The starting design was a 68-residue minibinder, made of two helices joined by a loop, set against an anti-sigma factor antagonist from Mycobacterium. All structures and binding outcomes described here were computed, and none was measured in a laboratory.

Target sequence: MRTVAIGPGAGPSSTRPSSQPSDLHSGLRAVTECTGSAVVVHVGGDIDASNEVAWQRLVSKSAAIAIAPGPFVIDIRDLDFMGSCAYAVLAQESVRCRRRGVNMRLVSNQPIVARTIAACGLRRLIPLYATVETALAPPPSAH

Starting design: SKEKKIKKLIEKMQKSFESATERYEENLKELKEDDDEDDEDIKDLEFAYRLHLKFLIEDFEERLKEIQ

Backbone model:
Amino acid sequence: MRTVAIGPGAGPSSTRPSSQPSDLHSGLRAVTECTGSAVVVHVGGDIDASNEVAWQRLVSKSAAIAIAPGPFVIDIRDLDFMGSCAYAVLAQESVRCRRRGVNMRLVSNQPIVARTIAACGLRRLIPLYATVETALAPPPSAH
Amino acid sequence: SKEKKIKKLIEKMQKSFESATERYEENLKELKEDDDEDDEDIKDLEFAYRLHLKFLIEDFEERLKEIQ
């Protein structure tokens, strides 16, 4: 039998009250966690040109929750696809976060993500970590 | 139809360009209104915007090839 608990107009996976199908585009889902001044956003689904506005709004809204010194951690390990434009959105938000004293950190263990960030010249704006744990508590710098 | 798909693709691209530009202009206005304006922040924001436009064009070209 098909699952009847979920309709297109309801957000059945969420325990929060369902408001509208702005849970969102069918290709993008997110869960936000707060710990102290830090925010971690776990992102799933796909990010491409068709849902870029939703991506931008999610990133901006989630970043606004973080308080200096942050960090604002974006965990993309559960994404099936992340288009090139999605990185540019992150870069712009990183500048906005930096002005507030909040450091943006991206979490992925996929080599394509590291290569894309490097090829685009984005290492300074979008520091990349393999795990949420290291993104929340990066190893000490060598002196 | 191919033609209908292309028309929809063009419309989506135009909206994406407008959205990206509006967002950039809004962010730039905020940076310039700050008493603590930083040239590096302006340069980084412009860099990210130019990269965004480059990727939008590349995505459009790729999708157009898929239709044709």

The binder's second helix supplied most of the interface. Its F47, L51 and F55 lay along a largely nonpolar stretch formed by the target's S84, C85, C120 and L122, and its H52 hydrogen-bonded to the target's E52. Nearer the loop, the binder's acidic E30, D34, E40, D41 and D44 formed salt bridges within a cluster of target arginines: R96, R98, R99 and R124. Each candidate carried one swap and was compared with the current lead, initially this design.

## Candidate 1: position 19

The first swap was S to F at position 19, in the binder's first helix, where the serine only grazed the target's V53. With phenylalanine introduced, predicted binding improved. The ring lay against the target's E52, V53 and Q56, while binder H52 stopped packing against E52. A larger side chain probably made better use of the space beside this target helix. The candidate became the current lead.

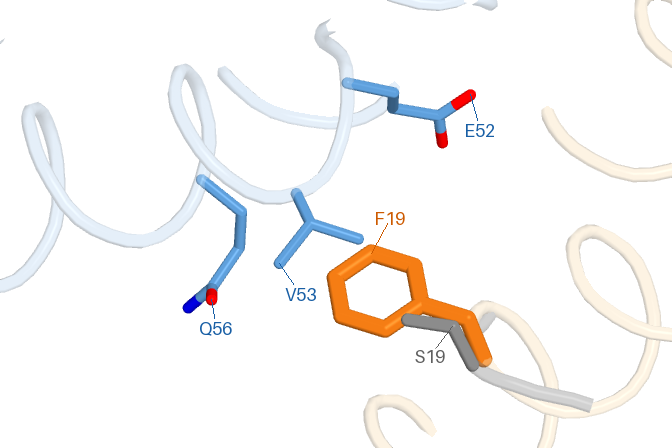
S to F at position 19, with the old side chain in gray, the new one in orange and target E52, V53 and Q56 in blue. Only one of the repeated predictions is pictured each time, with dashes for its possible hydrogen bonds; the text goes by what most predictions agree on, which may be fewer bonds.

## Candidate 2: position 47

Binder F47, in the second helix, rested on the target's L122. The variant with F to H at position 47 was scored against the current lead, and its predicted binding was worse. Histidine hydrogen-bonded to the backbone of target C120 but gave up L122, suggesting that the polar bond did not repay the lost hydrophobic contact. F47 was kept.

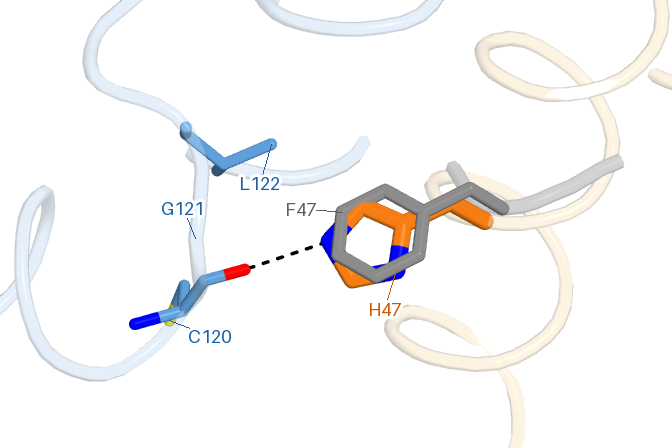
F to H at position 47, with target C120, G121 and L122.

## Candidate 3: position 19

Binder F19 spanned the target's E52, V53 and Q56. With F to L at position 19, the candidate was predicted to rank alongside the current lead. Leucine only brushed V53, and binder D41 stopped packing against target R99. The contacts did not explain the tie, though it implied that the ring's wider reach was dispensable. The lead retained F19.

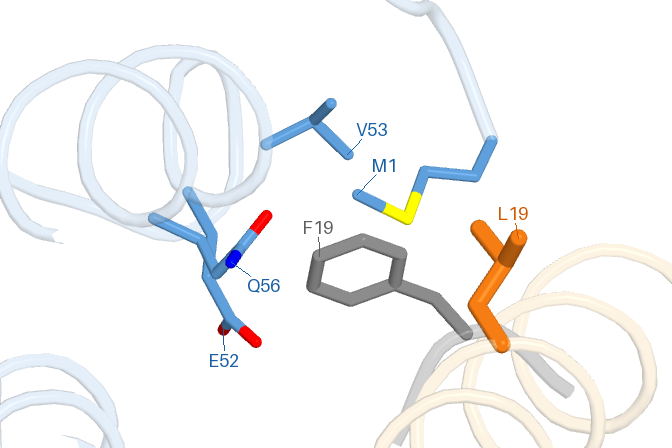
F to L at position 19, with target E52, V53 and Q56.

## Candidate 4: position 27

In the first helix, binder N27 lay against the target's R96 and hydrogen-bonded to it. When N to Q at position 27 was introduced, modelled binding held steady. The longer amide settled against target Q92 instead, and binder H52 lost a hydrogen bond it made to Q92 in the lead. The position seemed to accept either partner, and N27 stayed.

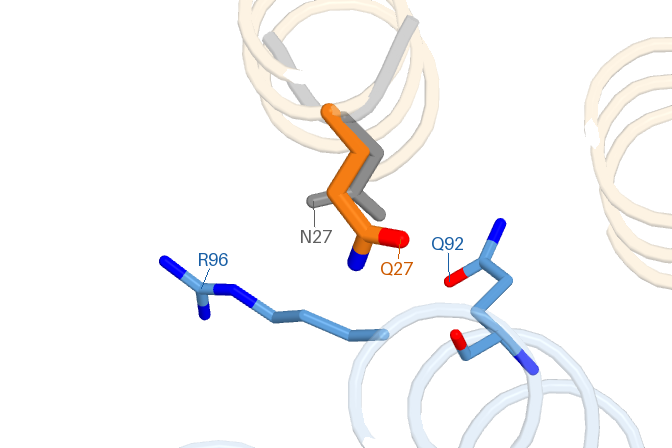
N to Q at position 27, with target Q92 and R96.

## Candidate 5: position 44

Binder D44, in the second helix, formed salt bridges with the target's R98 and R124 and touched L125. The variant with D to N at position 44 was judged far worse in predicted binding, and it could not be placed reliably on the target. Asparagine has nearly the shape of aspartate but no charge, so charge was probably one part of the aspartate's fit between the arginines. The swap was discarded.

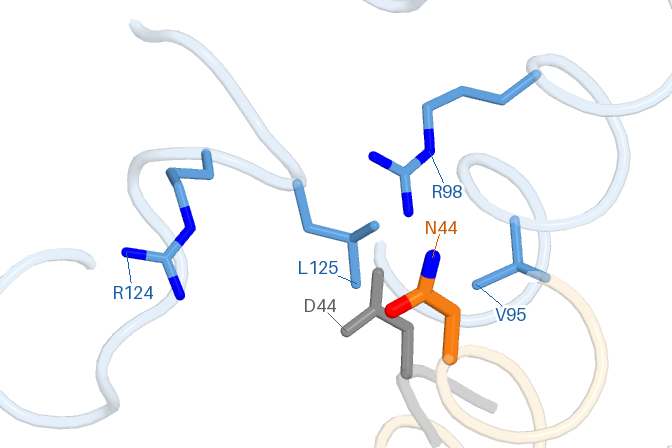
D to N at position 44, with target R98, R124 and L125.

## Candidate 6: position 36

Binder D36, in the loop, hydrogen-bonded through its backbone to the target's R99. With D to E at position 36, the candidate was expected to bind about as well as the current lead. Glutamate made no persistent contact with the target, so the backbone bond probably contributed little. D36 remained.

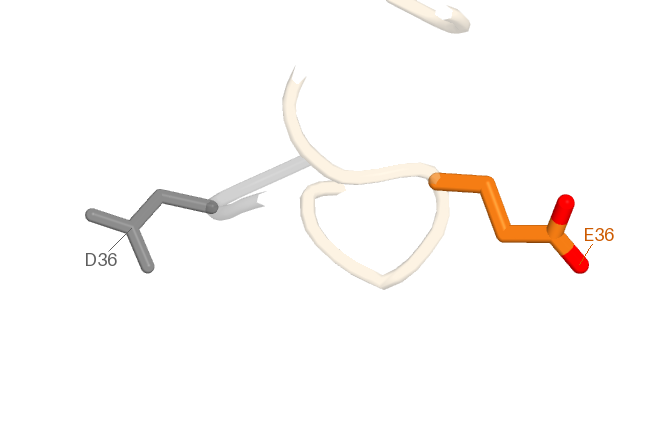
D to E at position 36, with the old binder laid onto the new pose and no target residue near enough to draw.

## Candidate 7: position 55

Binder F55, in the second helix, covered the target's S84, C85 and C120. When F to Q at position 55 was introduced, predicted binding declined sharply. No dependable binding arrangement emerged. A flexible, polar amide was probably a poor substitute for a hydrophobic ring over these cysteines, and F55 was kept.

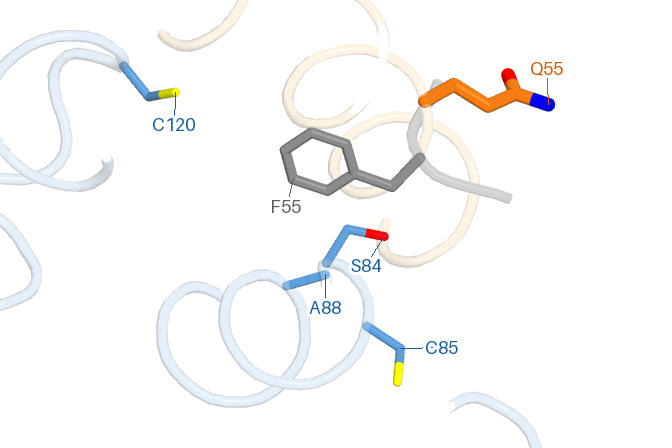
F to Q at position 55, with target S84, C85 and C120.

## Candidate 8: position 38

Binder D38, in the loop, made only glancing contact with the target's R99. The variant with D to E at position 38 was judged equivalent to the current lead in computed binding. Glutamate touched R99 just as lightly, so side-chain length seemed unimportant at this margin. The lead was unchanged.

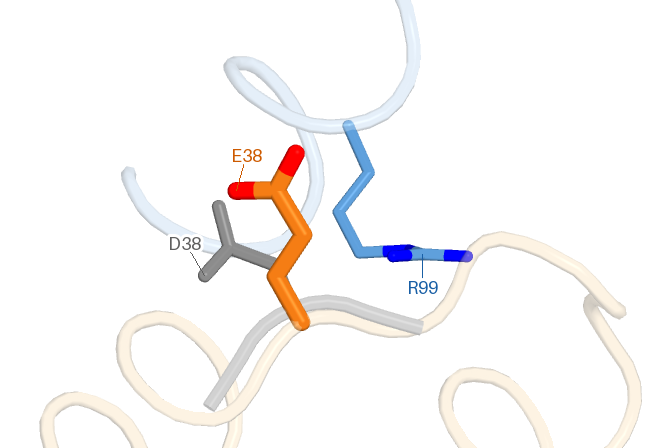
D to E at position 38, with target R99.

## Candidate 9: position 44

Binder D44 bridged the target's R98 and R124 while resting against L125. With D to E at position 44, the candidate was predicted to rank far below the current lead. Glutamate preserved the salt bridges but lost L125, and binder H52 lost its bond to target Q92. Charge alone thus appeared insufficient, and the extra methylene may have spoiled a close fit. D44 stayed.

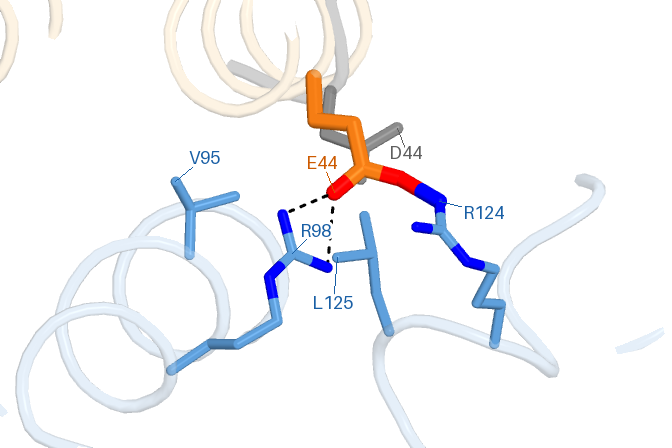
D to E at position 44, with target R98, R124 and L125.

## Candidate 10: position 51

Midway along the second helix, binder L51 nestled against the target's C120 and L122. When L to Q at position 51 was introduced, predicted binding fell steeply, and the binder's placement became uncertain. Glutamine is of similar size, but its amide would probably be costly to bury against nonpolar partners. The lead kept L51.

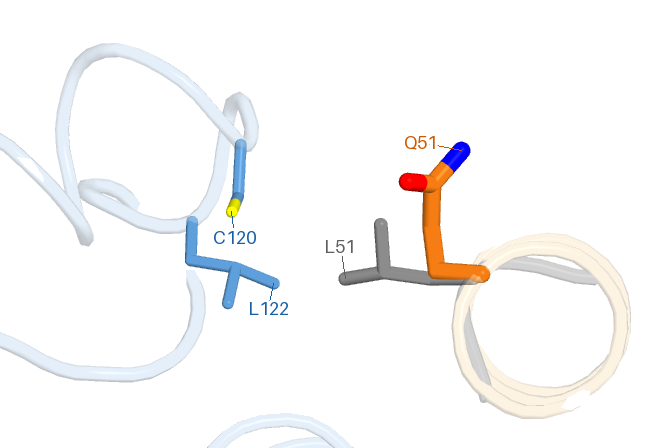
L to Q at position 51, with the variant laid onto the earlier design's pose beside target C120 and L122.

## Candidate 11: position 40

Binder E40, early in the second helix, formed a salt bridge with the target's R124. The variant with E to D at position 40 was judged about equal to the current lead in predicted binding. The shorter acid left R124 and only skimmed target R98. This outlying bridge seemed expendable, perhaps because binder D44 also engaged R124. E40 was retained.

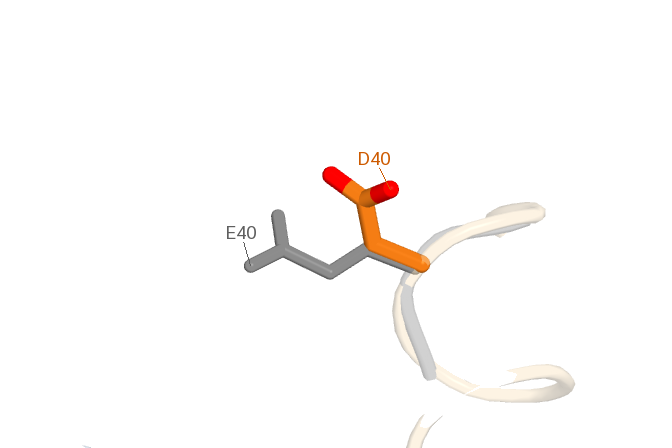
E to D at position 40, with the old binder laid onto the new pose and no target residue within drawing range.

## Candidate 12: position 44

Binder D44 paired with the target's R98 and R124, next to L125. With D to W at position 44, the candidate was expected to rank below the current lead. Tryptophan lay against R124 and L125 without salt bridges. Binder L31 gained contact with target V95, and binder H52 regained packing against target E52 but lost its bond to Q92. The added packing may have partly offset the missing charge, since the predicted loss was smaller than with asparagine or glutamate. The swap was dropped.

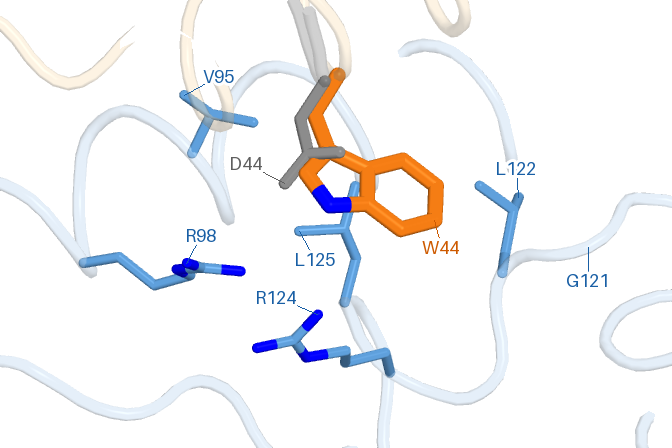
D to W at position 44, with target V95, R98, R124 and L125.

## Candidate 13: position 55

The ring of binder F55 sat over the target's S84, C85 and C120. When F to H at position 55 was introduced, modelled binding declined severely. As with glutamine, no trustworthy placement was found. Histidine is aromatic but smaller and more polar, which suggested that this patch needed a broad hydrophobic surface. F55 stayed.

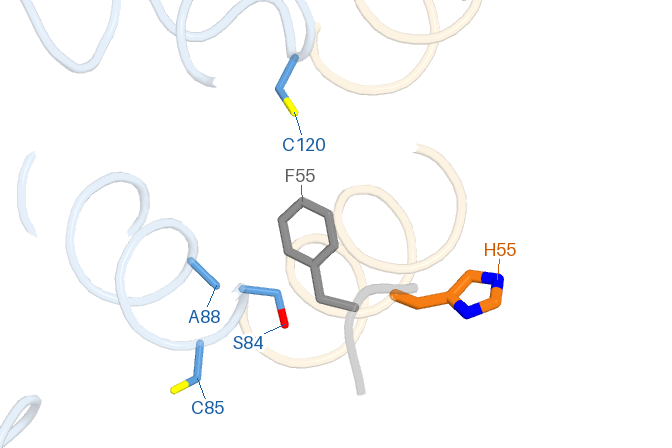
F to H at position 55, with target S84, C85 and C120.

## Candidate 14: position 52

Binder H52, in the second helix, hydrogen-bonded to the target's E52 and Q92 and leaned on C85 and A88. The variant with H to N at position 52 was judged far worse in predicted binding. Asparagine held only the A88 contact. It was probably too short to reach the polar partners and fill the space as the ring had, and H52 was kept.

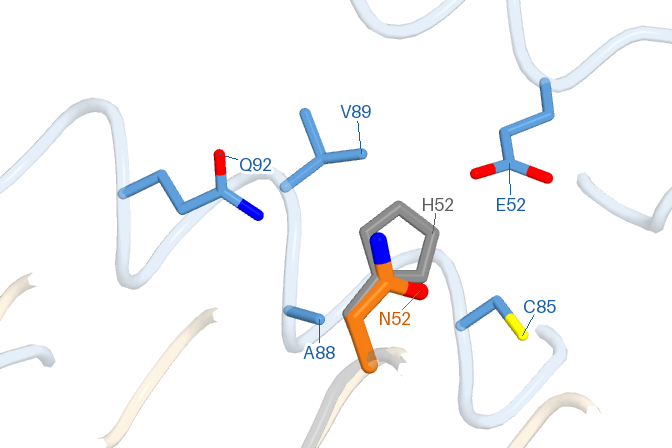
H to N at position 52, with target E52, C85, A88 and Q92.

## Candidate 15: position 19

Binder F19 lay across the target's E52, V53 and Q56. With F to H at position 19, the candidate was predicted to rank level with the current lead. Histidine packed against V53 alone, and binder D41 again stopped packing against target R99. Together with the leucine result, this suggested that various side chains larger than serine could serve. F19 remained.

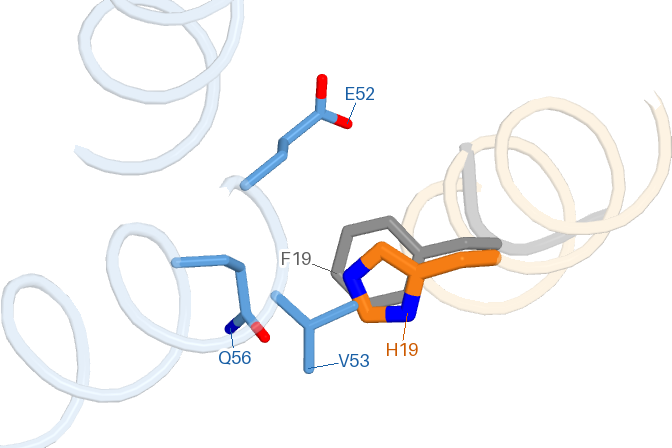
F to H at position 19, with target E52, V53 and Q56.

## Candidate 16: position 51

Binder L51 fitted against the target's C120 and L122. When L to F at position 51 was introduced, predicted binding dropped markedly. The ring kept those partners and also reached target Y87 and A88, while binder A48 lost contact with target Q92. Despite touching more of the target, phenylalanine may have been too bulky to let the helix seat properly. L51 was retained.

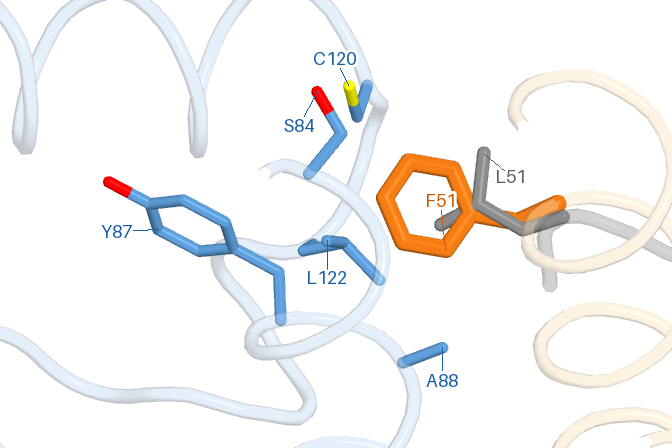
L to F at position 51, with target Y87, A88, C120 and L122.

## Candidate 17: position 59

Farther along the second helix, binder D59 just grazed the target's A49. The variant with D to P at position 59 was judged worse than the current lead in computed binding. Proline made no lasting target contact, and binder H52 lost its bond to target Q92. Lacking a backbone amide hydrogen, proline probably disturbed the helix a turn beyond F55. The swap was discarded.

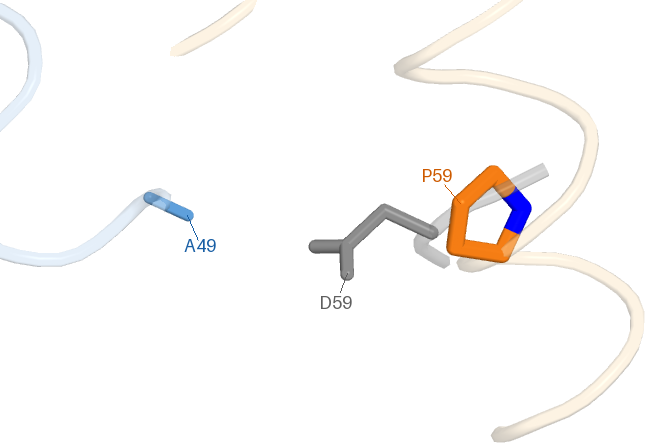
D to P at position 59, with target A49.

## Candidate 18: position 59

Binder D59 had only its faint contact with the target's A49. With D to N at position 59, the candidate was predicted to rank above the current lead. Asparagine lightly touched target S84 and C85, and binder H52 lost its bond to target Q92. These contacts did not explain the gain, although a neutral, helix-compatible residue may have suited a spot near the target's acidic D48 and E52. The candidate became the current lead.

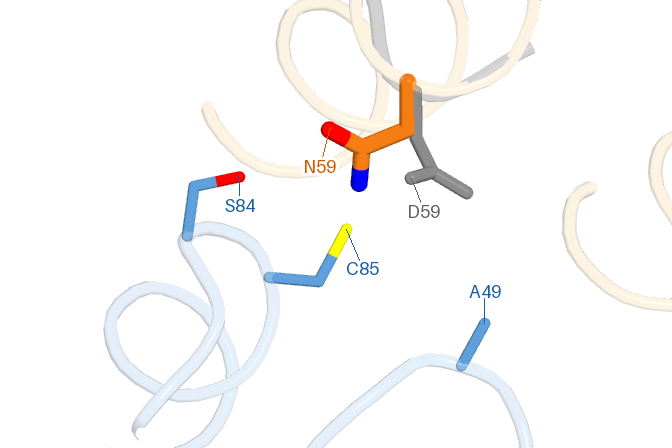
D to N at position 59, with target A49, S84 and C85.

## The final design and the target's preferences

The best design overall combined S to F at position 19 with D to N at position 59. It was predicted to bind better than the starting design, and its interface was modelled with confidence.

Final design: SKEKKIKKLIEKMQKSFEFATERYEENLKELKEDDDEDDEDIKDLEFAYRLHLKFLIENFEERLKEIQ

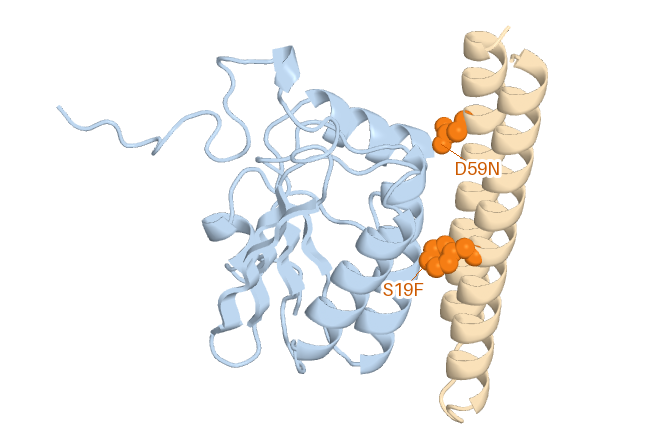
The final complex, with the target in pale blue, the binder in pale orange and the changed side chains, F19 and N59, as orange spheres.

The predictions favored a closely fitted second helix, with the interface carried by binder positions 44, 47, 51, 52 and 55. They called for phenylalanine at 47 and 55 and leucine at 51 against the target's C85, C120 and L122, and for histidine at 52 reaching the target's E52. Between the target's R98 and R124, they favored aspartate at 44, apparently for both its charge and its short length.

At the edges, the predictions preferred phenylalanine to serine at binder position 19, with leucine and histidine doing about as well as phenylalanine, and asparagine to aspartate at 59. Positions 27, 36, 38 and 40 tolerated the conservative swaps tried. The changes they disfavored were polar residues at 47, 51 or 55, extra bulk at 51, a shorter side chain at 52, a neutral or longer one at 44, and proline at 59.